Designing a minibinder against the toxin RelE

The target was the addiction module toxin RelE from Candidatus Shapirobacteria: MRYVIKYANDKVEEEIKKFVMSLQKPTIEKILRAFDLLELFGNRVGLPHSKSMGGGLFELRIRGREEIRFFYTFKKGVIILSAFKKKTKKTPERELNTAIKRLHNI

The binder started from this sequence: LTRAERILESFKRHFRRYRRLVRNSRTPAEAGRYAEQFLRVYKRYLRRLSRLADEYPDKRRDFVNAIVEIAFLRLRLMIVEAEIVERLERQ

Here is the predicted structure of the unmutated complex.
Amino acid sequence: MRYVIKYANDKVEEEIKKFVMSLQKPTIEKILRAFDLLELFGNRVGLPHSKSMGGGLFELRIRGREEIRFFYTFKKGVIILSAFKKKTKKTPERELNTAIKRLHNI
Amino acid sequence: LTRAERILESFKRHFRRYRRLVRNSRTPAEAGRYAEQFLRVYKRYLRRLSRLADEYPDKRRDFVNAIVEIAFLRLRLMIVEAEIVERLERQ
Repeated sequence: MRYVIKYANDKVEEEIKKFVMSLQKPTIEKILRAFDLLELFGNRVGLPHSKSMGGGLFELRIRGREEIRFFYTFKKGVIILSAFKKKTKKTPERELNTAIKRLHNI
Repeated sequence: LTRAERILESFKRHFRRYRRLVRNSRTPAEAGRYAEQFLRVYKRYLRRLSRLADEYPDKRRDFVNAIVEIAFLRLRLMIVEAEIVERLERQ
């Protein structure tokens, strides 16, 4: 059983591809492995790699030299909503609000 | 074209071939077999591009960009497979 990974729309997909392309090779490789977990488990990946944020929103976590976060939701498969590089311990409100807006528009 | 661009174009030919094979599949099992074959092609290209990025540090960005491109094309093929399987199951 494998879940499909989609993006909120084609514009978001291109935005995220450009973002991922800007990262270091080891970070990109970790992202590819984290997406493998999403394909296997969907919204059931769980800690330490993923966390429920409530309201059907989930956070995928890539740790290391670059700290990366993806926001996603689950509707028969995974829908990626946004991605960002985390610079502080707290998730920036702007990034959370972006993901929530995209969640409501899909 | 750079070496990374030539490898990427070669991969895109595989993507177009397997997309056609998946779209023309008559059963979910057939579509799944083509998707698994494409996954093996993807893994081979990923290993090759990764090794080239390490071997040629002055060209690492070119090879890393190609890695991201093929990764996104793999995800697009999975979407095509899912769409075809869903259509066939409606029959």

Nothing was measured in a lab; every structure and outcome was a computed prediction.

We began with R to E at position 74, in the binder's third helix, and computed binding went down sharply. R74 had formed a salt bridge with target E39, despite lying near the positive target R2. The variant could not be placed reliably, perhaps because one acid now faced another. The starting design stayed.

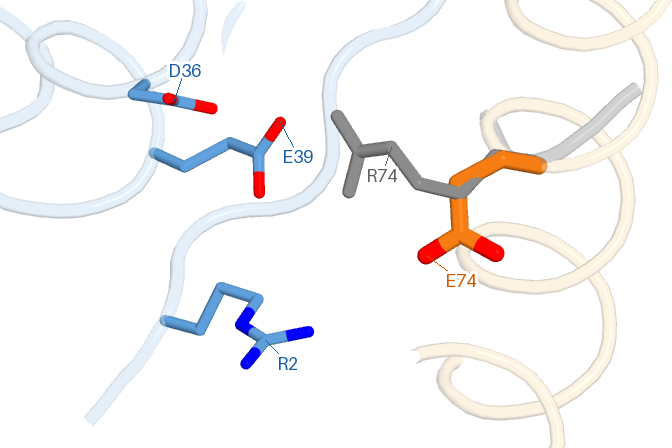
R to E at position 74, overlaid on the earlier pose, with the old side chain gray, the new one orange, and target R2, D36 and E39 blue. These views use one predicted model apiece and draw its polar contacts as dashes; only those that persist from model to model count as bonds in the text.

Next came M to F at position 78, which was computed to be favorable. Both side chains rested against target R2 from the third helix. The partner was unchanged, but a flat aromatic ring may suit arginine's flat, charged group better than flexible methionine does. This became the best design so far, and F78 was carried forward.

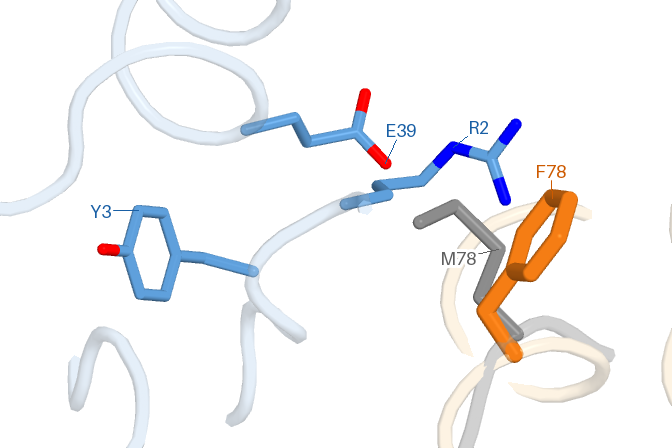
M to F at position 78, with target R2, Y3 and E39.

On that background, R to L at position 74 was expected to reduce affinity greatly, and was dropped. Leucine brought no repelling charge, yet no dependable binding mode emerged. That suggested that losing the salt bridge to target E39 was costly in itself.

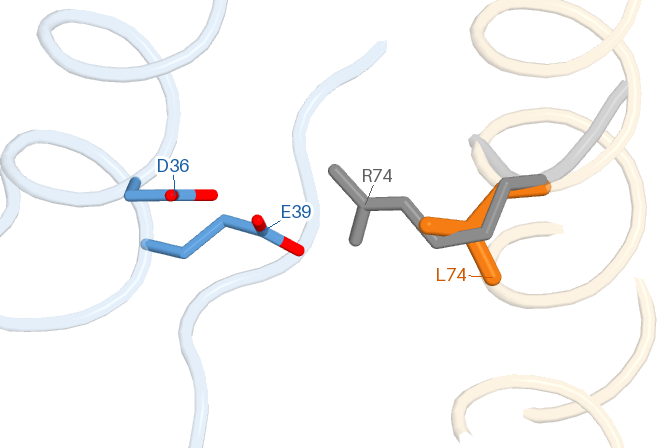
R to L at position 74, overlaid on the earlier pose near target D36 and E39.

Combining L to V at position 39 with E to D at position 69 sent computed binding far down. Binder L39, in the second helix, had only grazed target R2, while E69, in the third, lay against target K17 and M21 and paired with the lysine's charge. The shorter aspartate may have fallen short, but with two mutations and an uncertain structure, neither could be blamed alone.

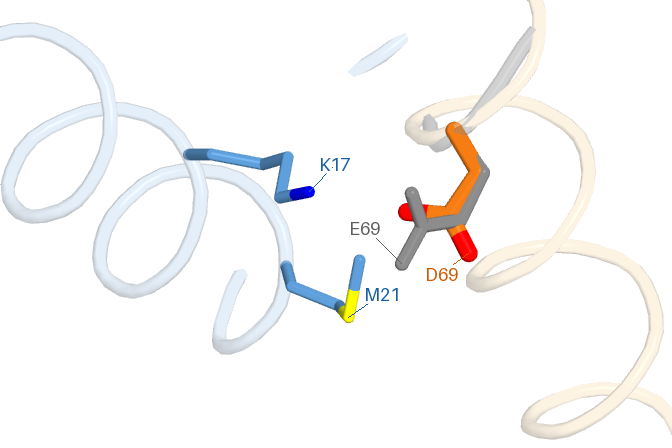
E to D at position 69, overlaid on the earlier pose near target K17 and M21.

With R to K at position 74, computed binding was essentially unchanged. Lysine kept the salt bridge to target E39, consistent with a need for positive charge here. It also avoided the close approach to target R2, to no evident benefit, so the best design so far kept its arginine.

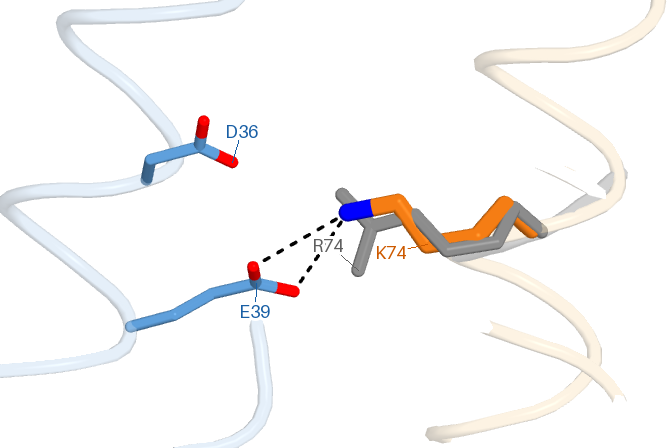
R to K at position 74, with target D36 and E39.

R to K at position 61, together with A to V at position 82, was computed to be strongly unfavorable. From opposite ends of the third helix, R61 had hydrogen bonded to the backbone of target M21 and L23, and A82 had touched target V4. Lysine offers fewer hydrogen bond donors and valine needs more room, so either might explain why the variant found no clear placement.

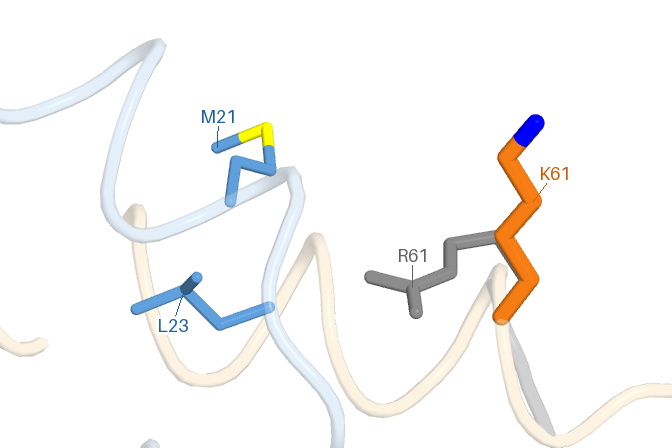
R to K at position 61, overlaid on the earlier pose near target M21 and L23.

A single mutation, R to E at position 61, lowered computed binding steeply and left the complex uncertain. Glutamate cannot donate hydrogen bonds to backbone carbonyls as arginine does, so the hold on target M21 and L23 probably mattered.

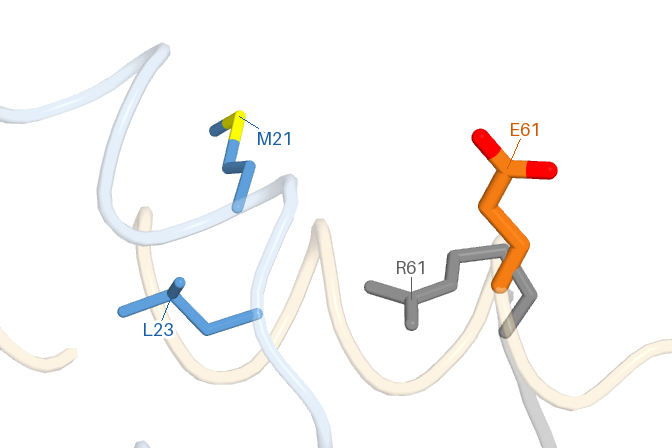
R to E at position 61, with target M21 and L23.

V to T at position 68 with F to Q at position 78 was expected to reduce affinity severely. Binder V68, in the third helix, had nestled among target V20, M21 and I28, where a hydroxyl would likely be unwelcome. The ring against target R2 was removed too, so the unreliable docking could have reflected either loss.

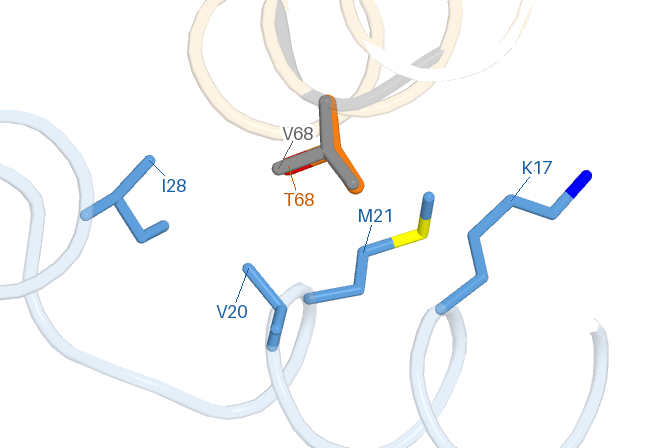
V to T at position 68, overlaid on the earlier pose near target K17, V20, M21 and I28.

In the second helix, A to P at position 53 was computed to be highly unfavorable. Alanine had sat against target K25, and the variant had no trustworthy arrangement. Proline lacks the backbone hydrogen that a helix needs, so it may have distorted this stretch, including binder S50 and D54, which also engaged that lysine.

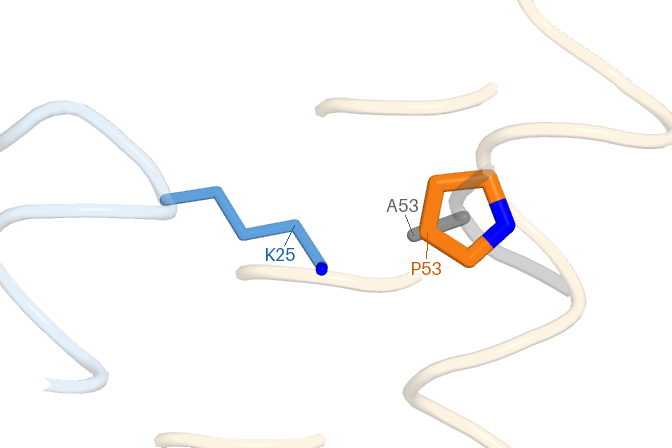
A to P at position 53, overlaid on the earlier pose near target K25.

Then came D to I at position 54 with L to V at position 75, and computed binding fell a long way. Binder D54, in the second helix, had made a salt bridge with target K25, while L75, in the third, reached target I5, Y7 and F35. The prediction no longer settled on a complex, and lost charge, shorter reach or both could have been responsible.

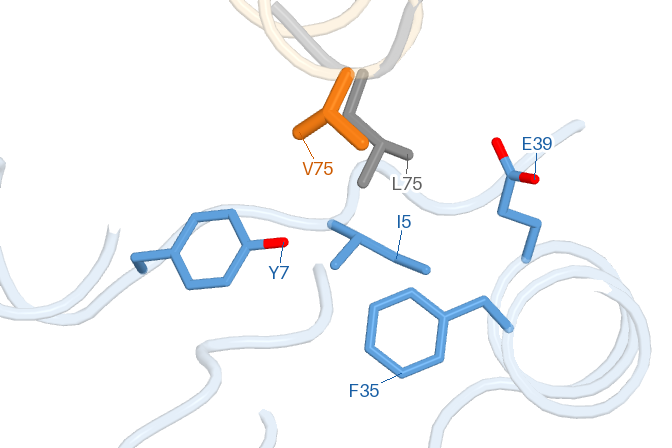
L to V at position 75, overlaid on the earlier pose near target I5, Y7, F35 and E39.

E to H at position 36 plus A to G at position 53, both in the second helix, was computed to be very unfavorable. Neither new residue held a steady contact, where E36 had paired with target R2 and A53 had met target K25. Binder S50 lost its hydrogen bond to target E29, and binder A71 replaced L46 against target L32. New salt bridges, from binder R74 to target D36 and binder E81 to target R2, apparently could not offset a loosened second helix.

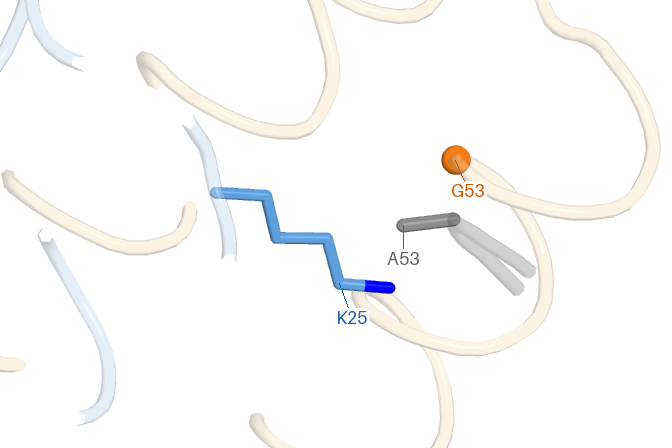
A to G at position 53, with target K25.

For F to H at position 72, the expected reduction in affinity was large. F72 had projected from the middle of the third helix into target Y7, E13, I16 and K17. The variant's placement was doubtful, plausibly because the smaller, more polar histidine filled that site poorly.

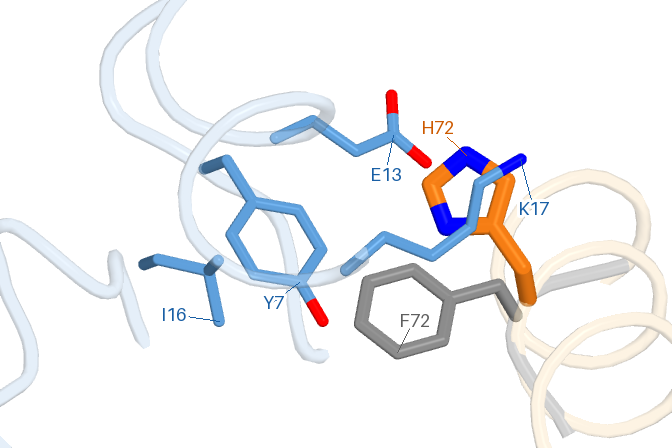
F to H at position 72, overlaid on the earlier pose near target Y7, E13, I16 and K17.

R to M at position 74 drove computed binding far down, with no convincing complex. Methionine is long and flexible like lysine, but cannot form a salt bridge with target E39. Of the replacements here, only lysine had been tolerated, which pointed to charge rather than length.

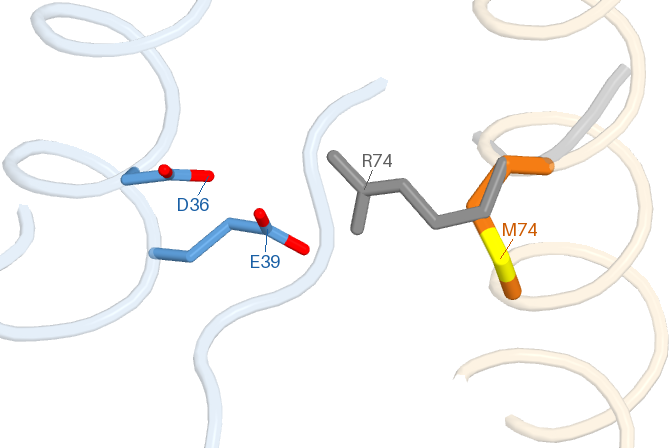
R to M at position 74, overlaid on the earlier pose near target D36 and E39.

Nearby on the same helix, R to A at position 76 was computed to be strongly unfavorable. Arginine had paired with target E13, and without it the binding geometry was unresolved. Since alanine suits helices well, the missing salt bridge was the likelier cause.

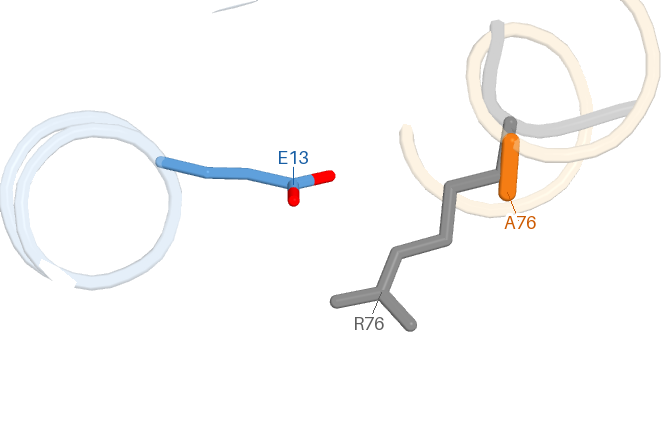
R to A at position 76, overlaid on the earlier pose near target E13.

F to V at position 72 alongside I to L at position 79 was expected to reduce affinity greatly, and gave no reliable structure. Valine could hardly span the ring's site among target Y7, E13, I16 and K17. That reading agreed with the histidine variant, although reshaping binder I79, further along the third helix against target V4 and K6, may have contributed.

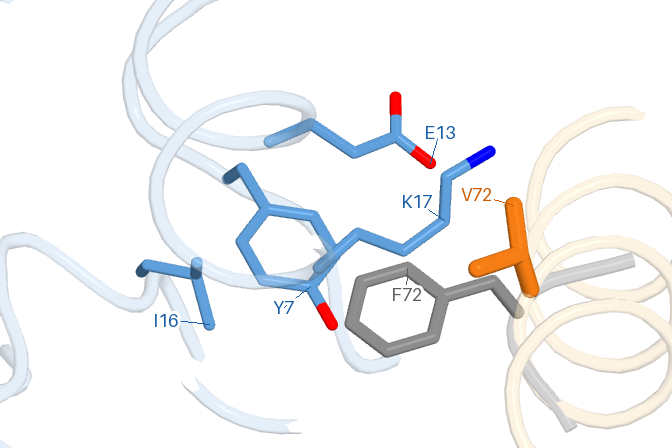
F to V at position 72, overlaid on the earlier pose near target Y7, E13, I16 and K17.

With E to R at position 36 and Y to W at position 42, both in the second helix, computed binding dropped heavily. The first mutation put a like charge in place of the salt bridge to target R2, and the second enlarged a residue that had only brushed target L32. Repulsion or crowding was plausible, but the model was too uncertain to distinguish them.

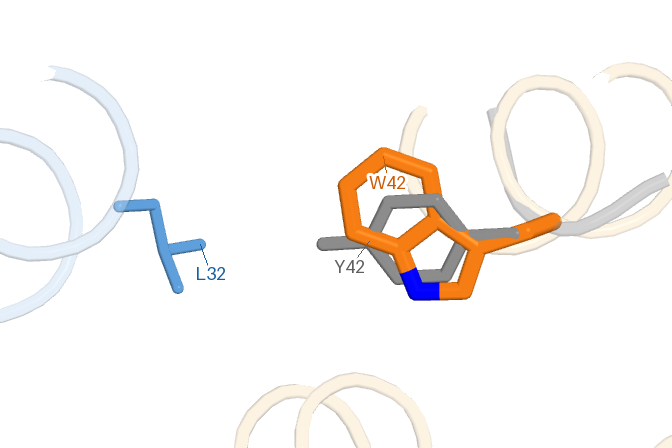
Y to W at position 42, overlaid on the earlier pose near target L32.

A to Q at position 53 was computed to be unfavorable, though less so than proline. Glutamine still touched target K25, but binder S50 lost its hydrogen bonds to target K25 and E29, and binder A71 took over from L46 at target L32. The larger side chain may have nudged the second helix away. The best design so far still carried only the mutation at position 78.

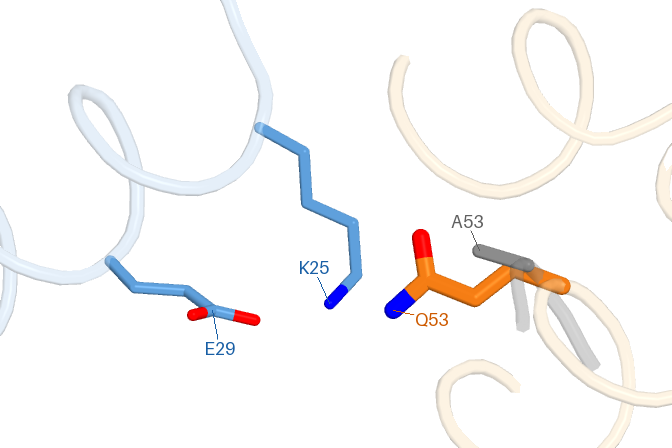
A to Q at position 53, with target K25 and E29.

L to Q at position 75 with I to V at position 79 was expected to enhance affinity, and both were kept. Q75 stayed against target I5 and Y7, gave up target F35, and added a hydrogen bond to that tyrosine. V79 retained target K6 but left V4, while binder A71 again replaced L46 at target L32. Glutamine may have helped by combining reach with a polar tip, but neither mutation was tested alone.

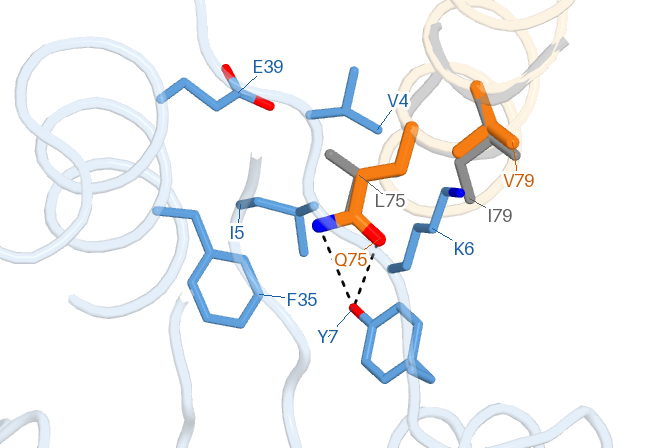
L to Q at position 75 and I to V at position 79, with target V4, I5, K6, Y7, F35 and E39.

That variant, carrying Q75, F78 and V79, was the best overall, with a confidently modelled interface and computed binding far above the start. Its sequence was: LTRAERILESFKRHFRRYRRLVRNSRTPAEAGRYAEQFLRVYKRYLRRLSRLADEYPDKRRDFVNAIVEIAFLRQRLFVVEAEIVERLERQ

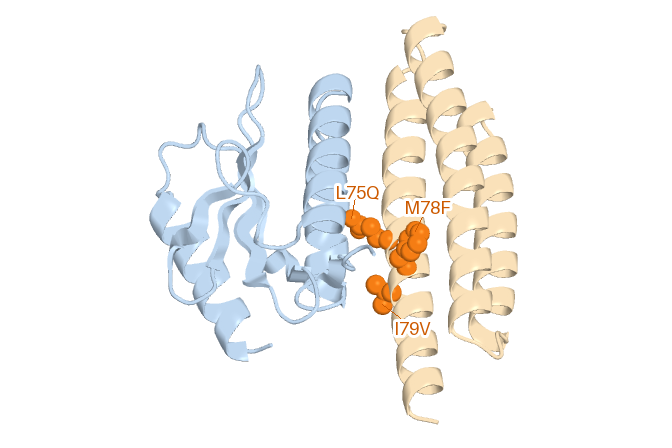
The final complex, with the target pale blue, the binder pale orange and the mutated side chains as orange spheres.

So what did this target want from a binder? The predictions favored a third helix with a nonpolar center: F72 against target Y7 and I16, and probably V68 against target V20, M21 and I28. Around it they favored positive side chains, with R61 at the target backbone, arginine or lysine at position 74 for target E39, and R76 for target E13. An aromatic ring at position 78 suited target R2, glutamine at 75 and valine at 79 were favored as a pair, and a small alanine at 53 fitted beside target K25. Binder E36, D54 and E69 seemed worth keeping opposite target R2, K25 and K17, respectively, though each was changed only alongside another mutation. The predictions argued against removing or reversing the paired charges, making the center smaller or more polar, and putting proline or extra bulk at position 53.